# Refining a minibinder against a phosphoribosyltransferase domain

The target is a phosphoribosyltransferase domain-containing protein from unclassified Elusimicrobiota.

Target sequence: MFRDRADAGERLARGLNRYAGRADAAVLAVPRGGLPVAEIVARELNLPLDVVLTKKIGHPEDPESAMGAVSLTGVAMRPPSGVPPGYIEAEIARLRAVLRKRDKMYRGGRPAVEIAGRTVILVDDGAATGMTLLSAVELLRQDGVRRVVIAVPVASRAALEALKERCDEFVCLGEAGDLMSVSDSYRDFAQVTDEQAVSILRAARS

Starting 70-residue minibinder: MIYEEELEEDGAYYVFARSEDGTEYEFYFIDPNGDIFIRYINRNPDDDLSDDEILEDLRELAESLAEALR

This is the structural model for those sequences.
């Protein structure tokens, strides 16, 4: 049981001490809830902090059925049969317009932290299905990241099994039961707003 | 998994394990309150880390976590 995301971040950072102060490493948060955790990890390890910005590409007939994911720099997907011609291309363009707005909101015109050839410690506040983190790993590798370390305070058994073989390291502080949500591991799990997440990132980069 | 080191100290329990082909490592640390620290490592052929370096890093982590309980 964690008091809040900051408490979880303090405990998580202890398992990542080998990365402390390394010039070839950075901490990337999954917004929004990952930022309060990642802020603490980055501070404790004295590493740069940034965000990973992705969107899933949903099937046109079942939007919850992800066919892949997109970032400003990459696409990870396997197109299924039965998708209208041009749907994937149009959806990528639409999602990238959304991602450009989020990029401006979070980074304010400053460039992303350089990650090619480096170690990325990818942080979220928990992993229920692991789908967001799986997509992020694939997109980070397309950007030339050398090592991906997934670090979450809590993961379901399913997420743990899905993630542990798809990254270079997987670190967590507890396994949640399949009937539990990520919030069940936190005493305080208030929703993180865009304003709070942006404030955390900008303070870390100033 | 063919390598396993189990230690119990100060009410904490930790285990190291490695796959037969040396490509996967598992680490568990369980403190006296039942809180768990889990680490899985997938060795990339392009990494400079040797088996001995990975195992030493895991032992140092276990000692650091156990020391924090004292």
């Amino acid at each position: 049981m964690f008091r809040d995301r900051a408490d979880a971040g303090e405990r998580l950072a202890r398992g990542l001490n080998r990365y402390a102060g390394r010039a070839d490493a950075a901490v990337l948060a999954v917004p929004r809830g990952g930022l309060p955790v990642a802020e603490i990890v980055a501070r404790e390890l004295n590493l740069p902090l940034d965000v990973v910005l992705t969107k899933k590409i949903g099937h046109p007939e079942d939007p919850e059925s992800a066919m892949g994911a997109v970032s400003l720099t990459g696409v990870a997907m396997r197109p299924p049969s039965g998708v209208p011609p041009g749907y994937i291309e149009a959806e990528i363009a639409r999602l990238r317009a959304v991602l450009r707005k989020r990029d401006k909101m979070y980074r304010g015109g400053r460039p992303a932290v350089e990650i090619a050839g480096r170690t990325v410690i990818l942080v979220d506040d928990g992993a229920a299905t692991g789908m967001t983190l799986l997509s992020a790993v694939e997109l980070l590798r397309q950007d030339g990241v050398r090592r991906v370390v997934i670090a979450v305070p809590v993961a379901s058994r399913a997420a743990l099994e899905a993630l542990k073989e798809r990254c270079d390291e997987f670190v967590c502080l507890g396994e949640a039961g399949d009937l539990m949500s990520v919030s069940d591991s936190y005493r305080d799990f208030a929703q993180v707003t865009d304003e709070q997440a942006v404030s955390i990132l900008r303070a870390a980069r100033s | 998994m063919i390598y396993e080191e189990e230690l119990e100290e100060d009410g904490a329990y930790y285990v190291f394990a490695r796959s037969e082909d040396g490509t996967e490592y598992e680490f568990y640390f369980i403190d006296p309150n039942g809180d768990i620290f889990i680490r899985y490592i997938n060795r990339n052929p392009d990494d400079d880390l040797s088996d001995d370096e990975i195992l030493e890093d895991l032992r140092e982590l276990a000692e650091s976590l156990a020391e924090a309980l004292r």

The site centres on a target strand, E169 to C172, flanked by helices bearing R11, R14, G15 and R18 on one side and L160, K164 and E165 on the other. The binder's fourth strand pairs with it through backbone hydrogen bonds from I38, Y40 and N42, while the binder's helix lies near target R18. All structures and binding effects here are computed, not measured.

## Step 1: R39M, D57N and L61F

With R39M, D57N and L61F, predicted binding goes down. In the starting design, binder R39 on the pairing strand forms a salt bridge with target E169. On the binder's helix, D57 forms another with target R18, and L61 grazes target R14 and G15.

Losing those charge pairs may matter, but the variant cannot be placed reliably and no single change can be blamed. The starting design remains the current lead.

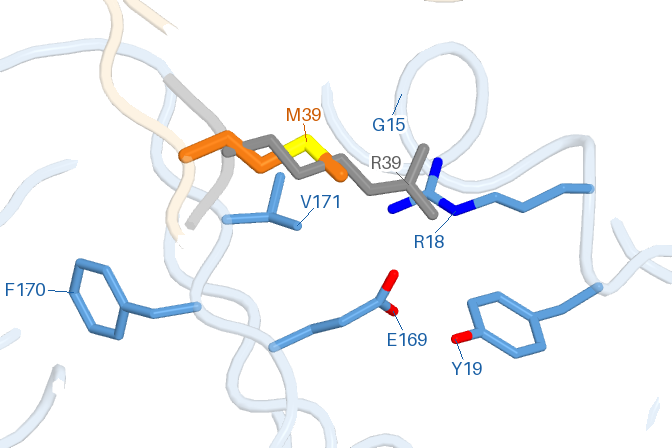
R39M near target R18, E169 and V171, with the old side chain gray, the new one orange and target residues blue. Here and below, any dashes link polar atoms that lie close in one sampled model; a bond that most other predictions lack is treated as absent in the text.

## Step 2: E26D, L49M and D57Y

Carrying E26D, L49M and D57Y, the binder is predicted to bind more weakly than the current lead. Binder E26 and L49 only brush target K164 and R18, respectively, whereas D57 has a salt bridge to R18 that tyrosine cannot make. With no dependable model of the new complex, the cause stays open. The changes are dropped.

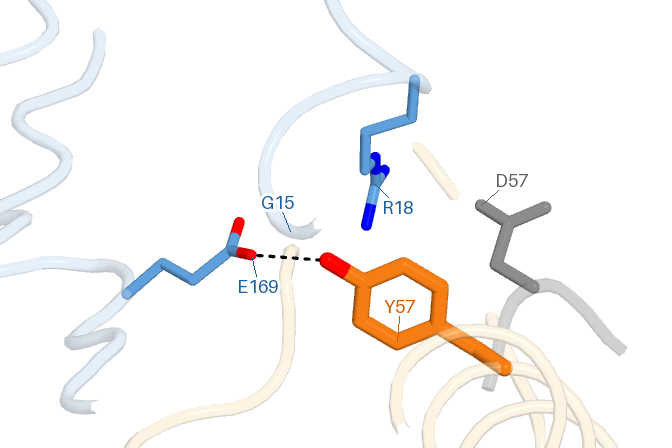
D57Y near target G15, R18 and E169.

## Step 3: L65F

Modeling suggests that, upon L65F, the binder keeps about the same affinity. L65 on its helix lightly touches target R14, and phenylalanine finds no lasting contact, so the larger ring seems to add nothing. The current lead keeps leucine.

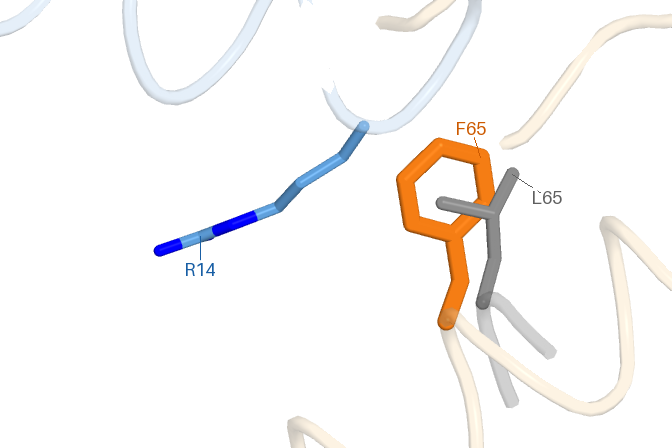
L65F beside target R14.

## Step 4: F37L

With F37L, predicted binding goes up. On the pairing strand, binder F37 rests against target G15, V171 and L173. Leucine retains only L173, but neighbouring binder I36 now packs against target L173 and G174. A smaller hydrophobic side chain may let the strand settle better. This variant becomes the current lead.

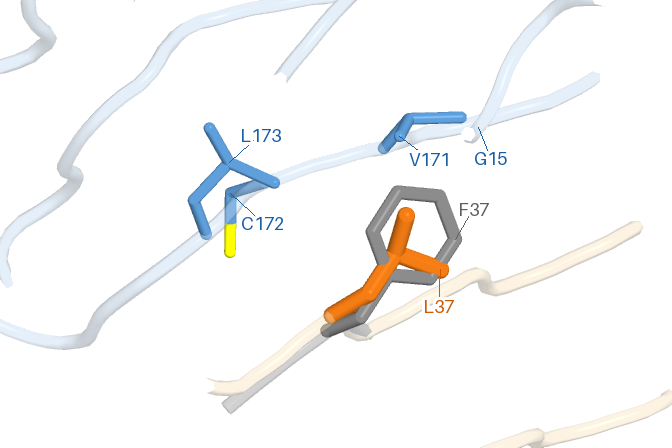
F37L among target G15, V171 and L173.

## Step 5: R39G

Carrying R39G, the binder forms a far weaker predicted interaction than the current lead. Binder R39 pairs with target E169 and covers V171, though it sits near the like charge of target R18. The glycine variant has no reliable placement. Glycine removes all side-chain packing and makes strands more flexible, either of which could explain the loss. It is discarded.

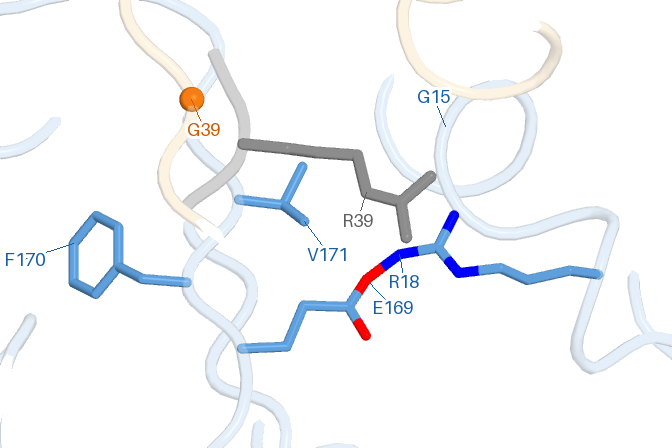
R39G near target R18, E169 and V171.

## Step 6: I36A, R39H, Y40K and L61I

Modeling suggests that, upon I36A, R39H, Y40K and L61I, the binder loses much of its affinity. Binder Y40 lies against target L160, K164 and F170, a surface that probably suits a ring better than a charged lysine. The set also shortens binder I36, replaces R39 opposite target E169 and reshapes the peripheral L61. The new contacts are uncertain and the effects inseparable, and none is kept.

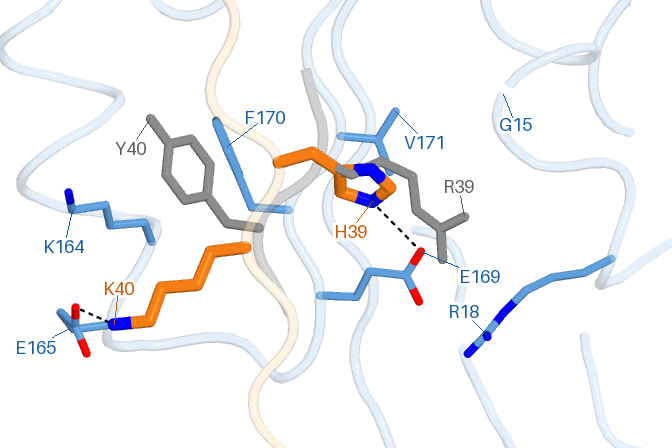
Y40K and R39H near target K164, E169, F170 and V171.

## Step 7: D57P

With D57P, predicted binding falls sharply. Binder D57 leans on target R18 in the current lead, while the variant finds no convincing bound position. Proline lacks a backbone amide hydrogen and may distort the binder's helix. Aspartate stays.

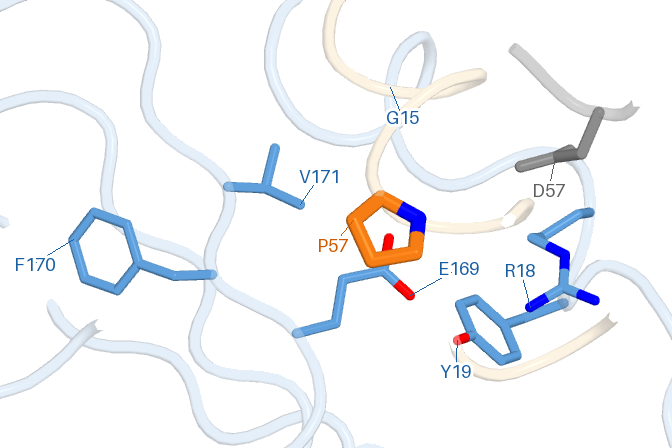
D57P, laid onto the earlier design's pose, near target G15, R18 and Y19.

## Step 8: E24N, R39E and I41Y

Carrying E24N, R39E and I41Y, the binder is expected to bind far more weakly than the current lead. Binder E24 sits near the like-charged target E165, while binder R39 and I41 both meet target E169. Glutamate at 39 could turn attraction into repulsion, and tyrosine could crowd the spot, but no trustworthy structure confirms either. The set is dropped.

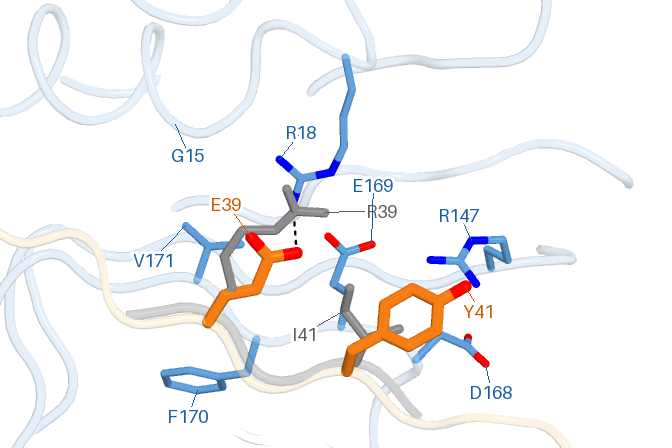
R39E and I41Y near target R18, D168 and E169.

## Step 9: D35S, Y40K and L61V

Modeling suggests a large loss of affinity upon D35S, Y40K and L61V. The binder gives up the D35 charge that pairs with target R11 and the Y40 ring, and shortens L61 near target G15. The new arrangement is unresolved. Y40K again accompanies a steep decline, which is suggestive but does not isolate it. The current lead stands.

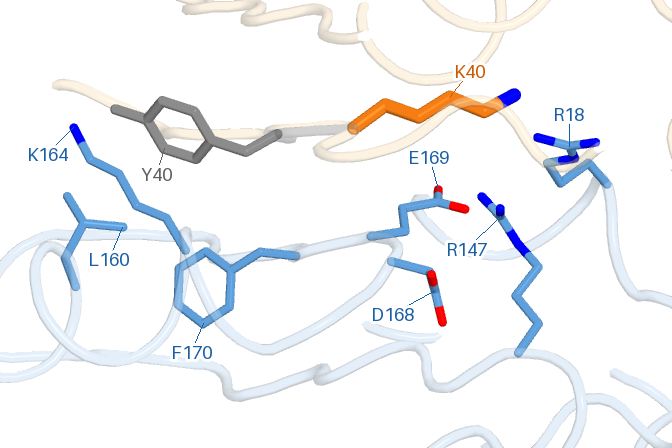
Y40K near target L160, K164 and F170.

## Step 10: L37N

With L37N, computed binding drops steeply. Binder L37 packs against target L173, whereas the asparagine variant cannot be placed with confidence. The two side chains are similar in size, so this position probably needs hydrophobic character. Leucine stays.

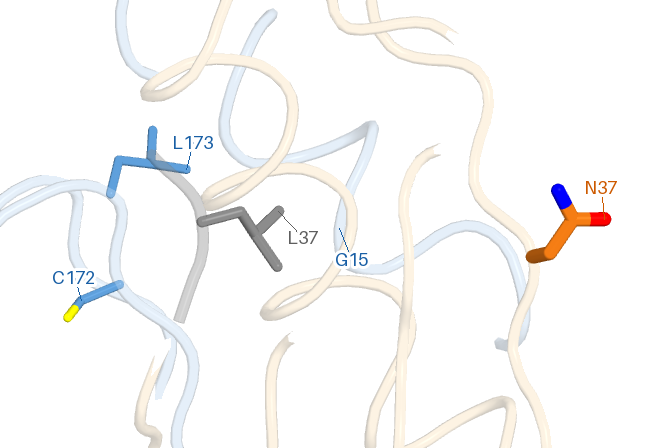
L37N, laid onto the earlier design's pose, near target G15, C172 and L173.

## Step 11: S64T

Carrying S64T, the binder forms a predicted interaction that roughly matches that of the current lead. Neither side chain at this helix position holds a steady target contact. Binder I36 loses its packing against target L173 and G174 at no evident cost, so that packing may not fully explain step 4. The change is not kept.

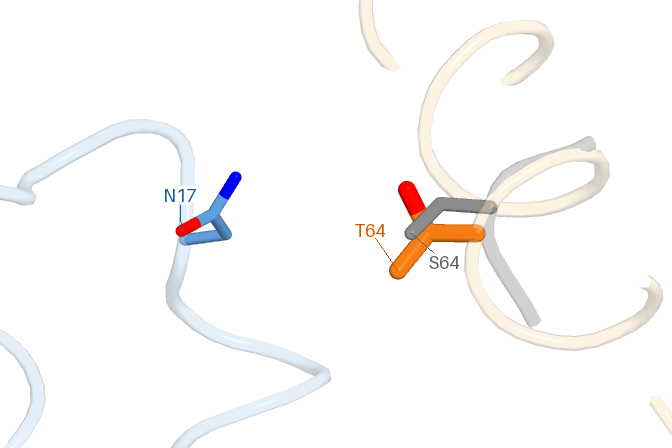
S64T near target N17.

## Step 12: E24K

Modeling suggests that, upon E24K, the binder gains affinity. On its third strand, E24 holds a negative charge close to target E165. Lysine instead lies against E165 and forms a salt bridge, plausibly replacing repulsion with attraction. E24K joins F37L in the current lead.

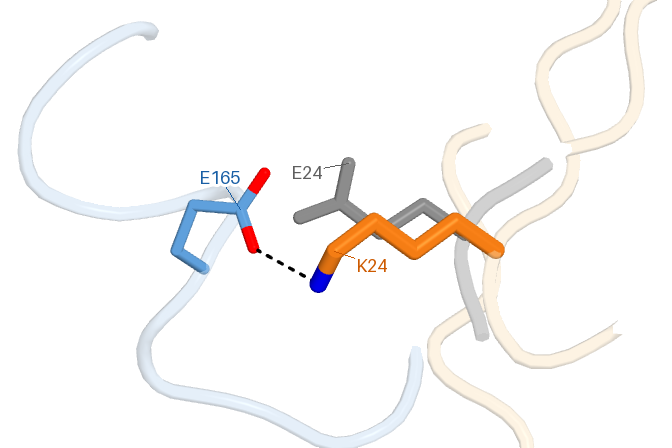
E24K beside target E165.

## Step 13: R39V, D47Q and L49E

With R39V, D47Q and L49E, predicted binding rises. Binder V39 gives up arginine's salt bridge but packs against target E169 and V171, with no positive charge beside target R18. Valine also suits strands. In the binder's loop, E49 forms a salt bridge with target R18, which leucine only skimmed. Q47 trades a salt bridge with target R147 for a backbone hydrogen bond to R146.

Binder D48 takes over the R147 pairing, albeit near the like-charged target D168. Binder L61 settles on target G15, while L37 loses touch with target L173. The credit cannot be divided, but arginine at 39 is evidently dispensable in this setting. All three changes carry forward.

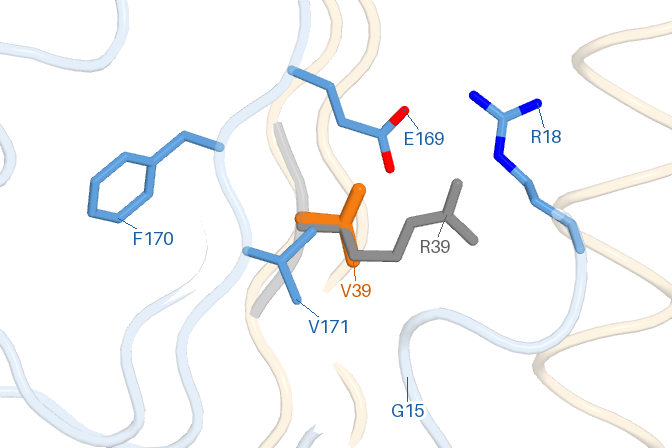
R39V near target R18, E169 and V171.

## Step 14: I36T, I38M, E49R and S50T

Carrying I36T, I38M, E49R and S50T, the binder is predicted to bind more strongly than the current lead. Where binder I36 now makes only glancing contact, threonine hydrogen-bonds to the backbone of target L173. Binder M38 preserves the backbone pairing and packing with target C172 and also reaches G174, and binder L37 regains target L173.

Binder R49 leaves target R18 to lie against the like-charged R147, binder D57 loses its salt bridge to R18, and position 50 still makes no lasting contact. The strand's gains may outweigh these electrostatic costs. All four changes enter the current lead.

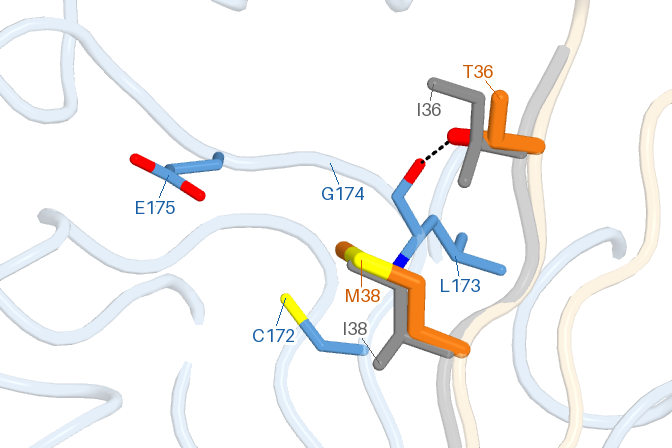
I38M and I36T near target C172, L173 and G174.

## Step 15: E26N, M38E, D57I and L61I

Modeling suggests that, upon E26N, M38E, D57I and L61I, the binder loses affinity. Its E38 holds target C172 but no longer reaches G174, and its I61 only grazes target G15. Binder position 57 still touches target R18, and 26 stays uninvolved.

Binder V39 and L65 also lose their packing against target E169 and R14, respectively. The thinner packing seems to outweigh a new salt bridge from binder R49 to E169. The set is dropped.

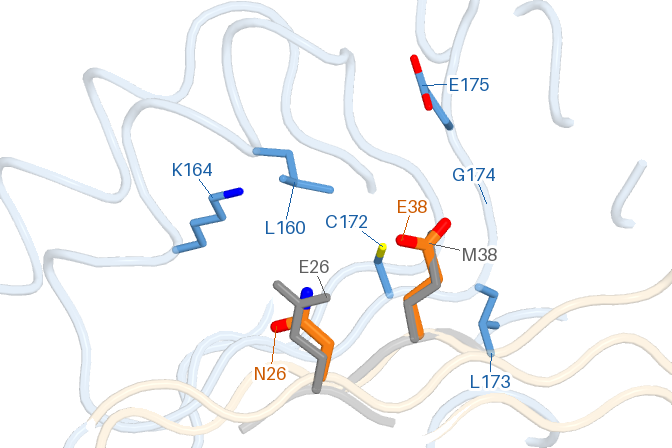
M38E and E26N near target K164, C172 and G174.

## Step 16: E26D, T36Y, D48R and S64T

With E26D, T36Y, D48R and S64T, predicted binding declines. Binder Y36 lies against target L173 and G174 but lacks threonine's hydrogen bond. Likewise, binder T64 merely touches target N17, to which S64 hydrogen-bonds in the current lead. Binder positions 26 and 48 have no steady contact before or after.

Binder Q47 gains a hydrogen bond and packing with target R147, while L65 leaves target R14. The lost hydrogen bonds may contribute, though neither is isolated here. The current lead is unchanged.

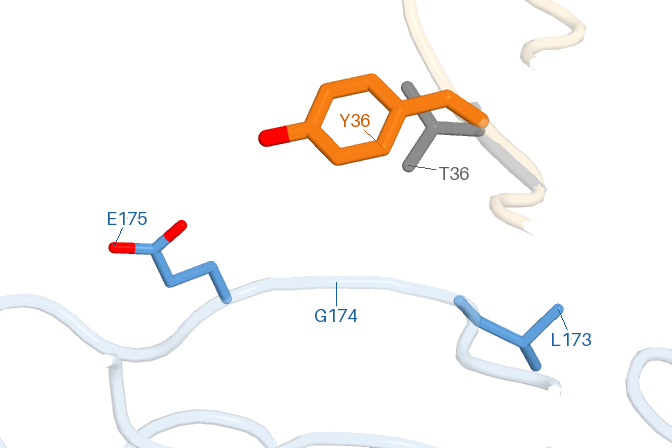
T36Y near target L173, G174 and E175.

## The final design

The best design comes from step 14 and carries E24K, I36T, F37L, I38M, R39V, D47Q, L49R and S50T. It is predicted to bind far better than the start, with a confidently modelled interface.

Final sequence: MIYEEELEEDGAYYVFARSEDGTKYEFYFIDPNGDTLMVYINRNPDQDRTDDEILEDLRELAESLAEALR

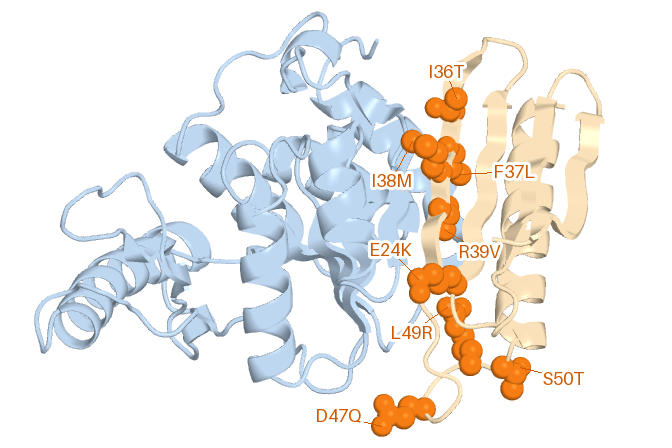
The final complex, with the target pale blue, the binder pale orange and side chains that differ from the start as orange spheres.

## What this target wants

The predictions favor a binder strand whose backbone at 38, 40 and 42 pairs with target C172, F170 and D168. Single changes best support a moderately sized hydrophobic residue at binder 37, against target L173, and a positive charge at binder 24, facing target E165.

Grouped changes point to a small hydrogen-bonding residue at binder 36, methionine at 38 and valine at 39. The best design also retains D35 opposite target R11, aromatic Y40 against target L160, K164 and F170, and a helix whose D57, L61, S64 and L65 meet target R18, G15, N17 and R14.

The predictions disfavor asparagine at binder 37, glycine at 39 and proline at 57. Less certainly, since these appear only alongside other changes, they argue against lysine at 40, glutamate at 38 or 39, and tyrosine at 36.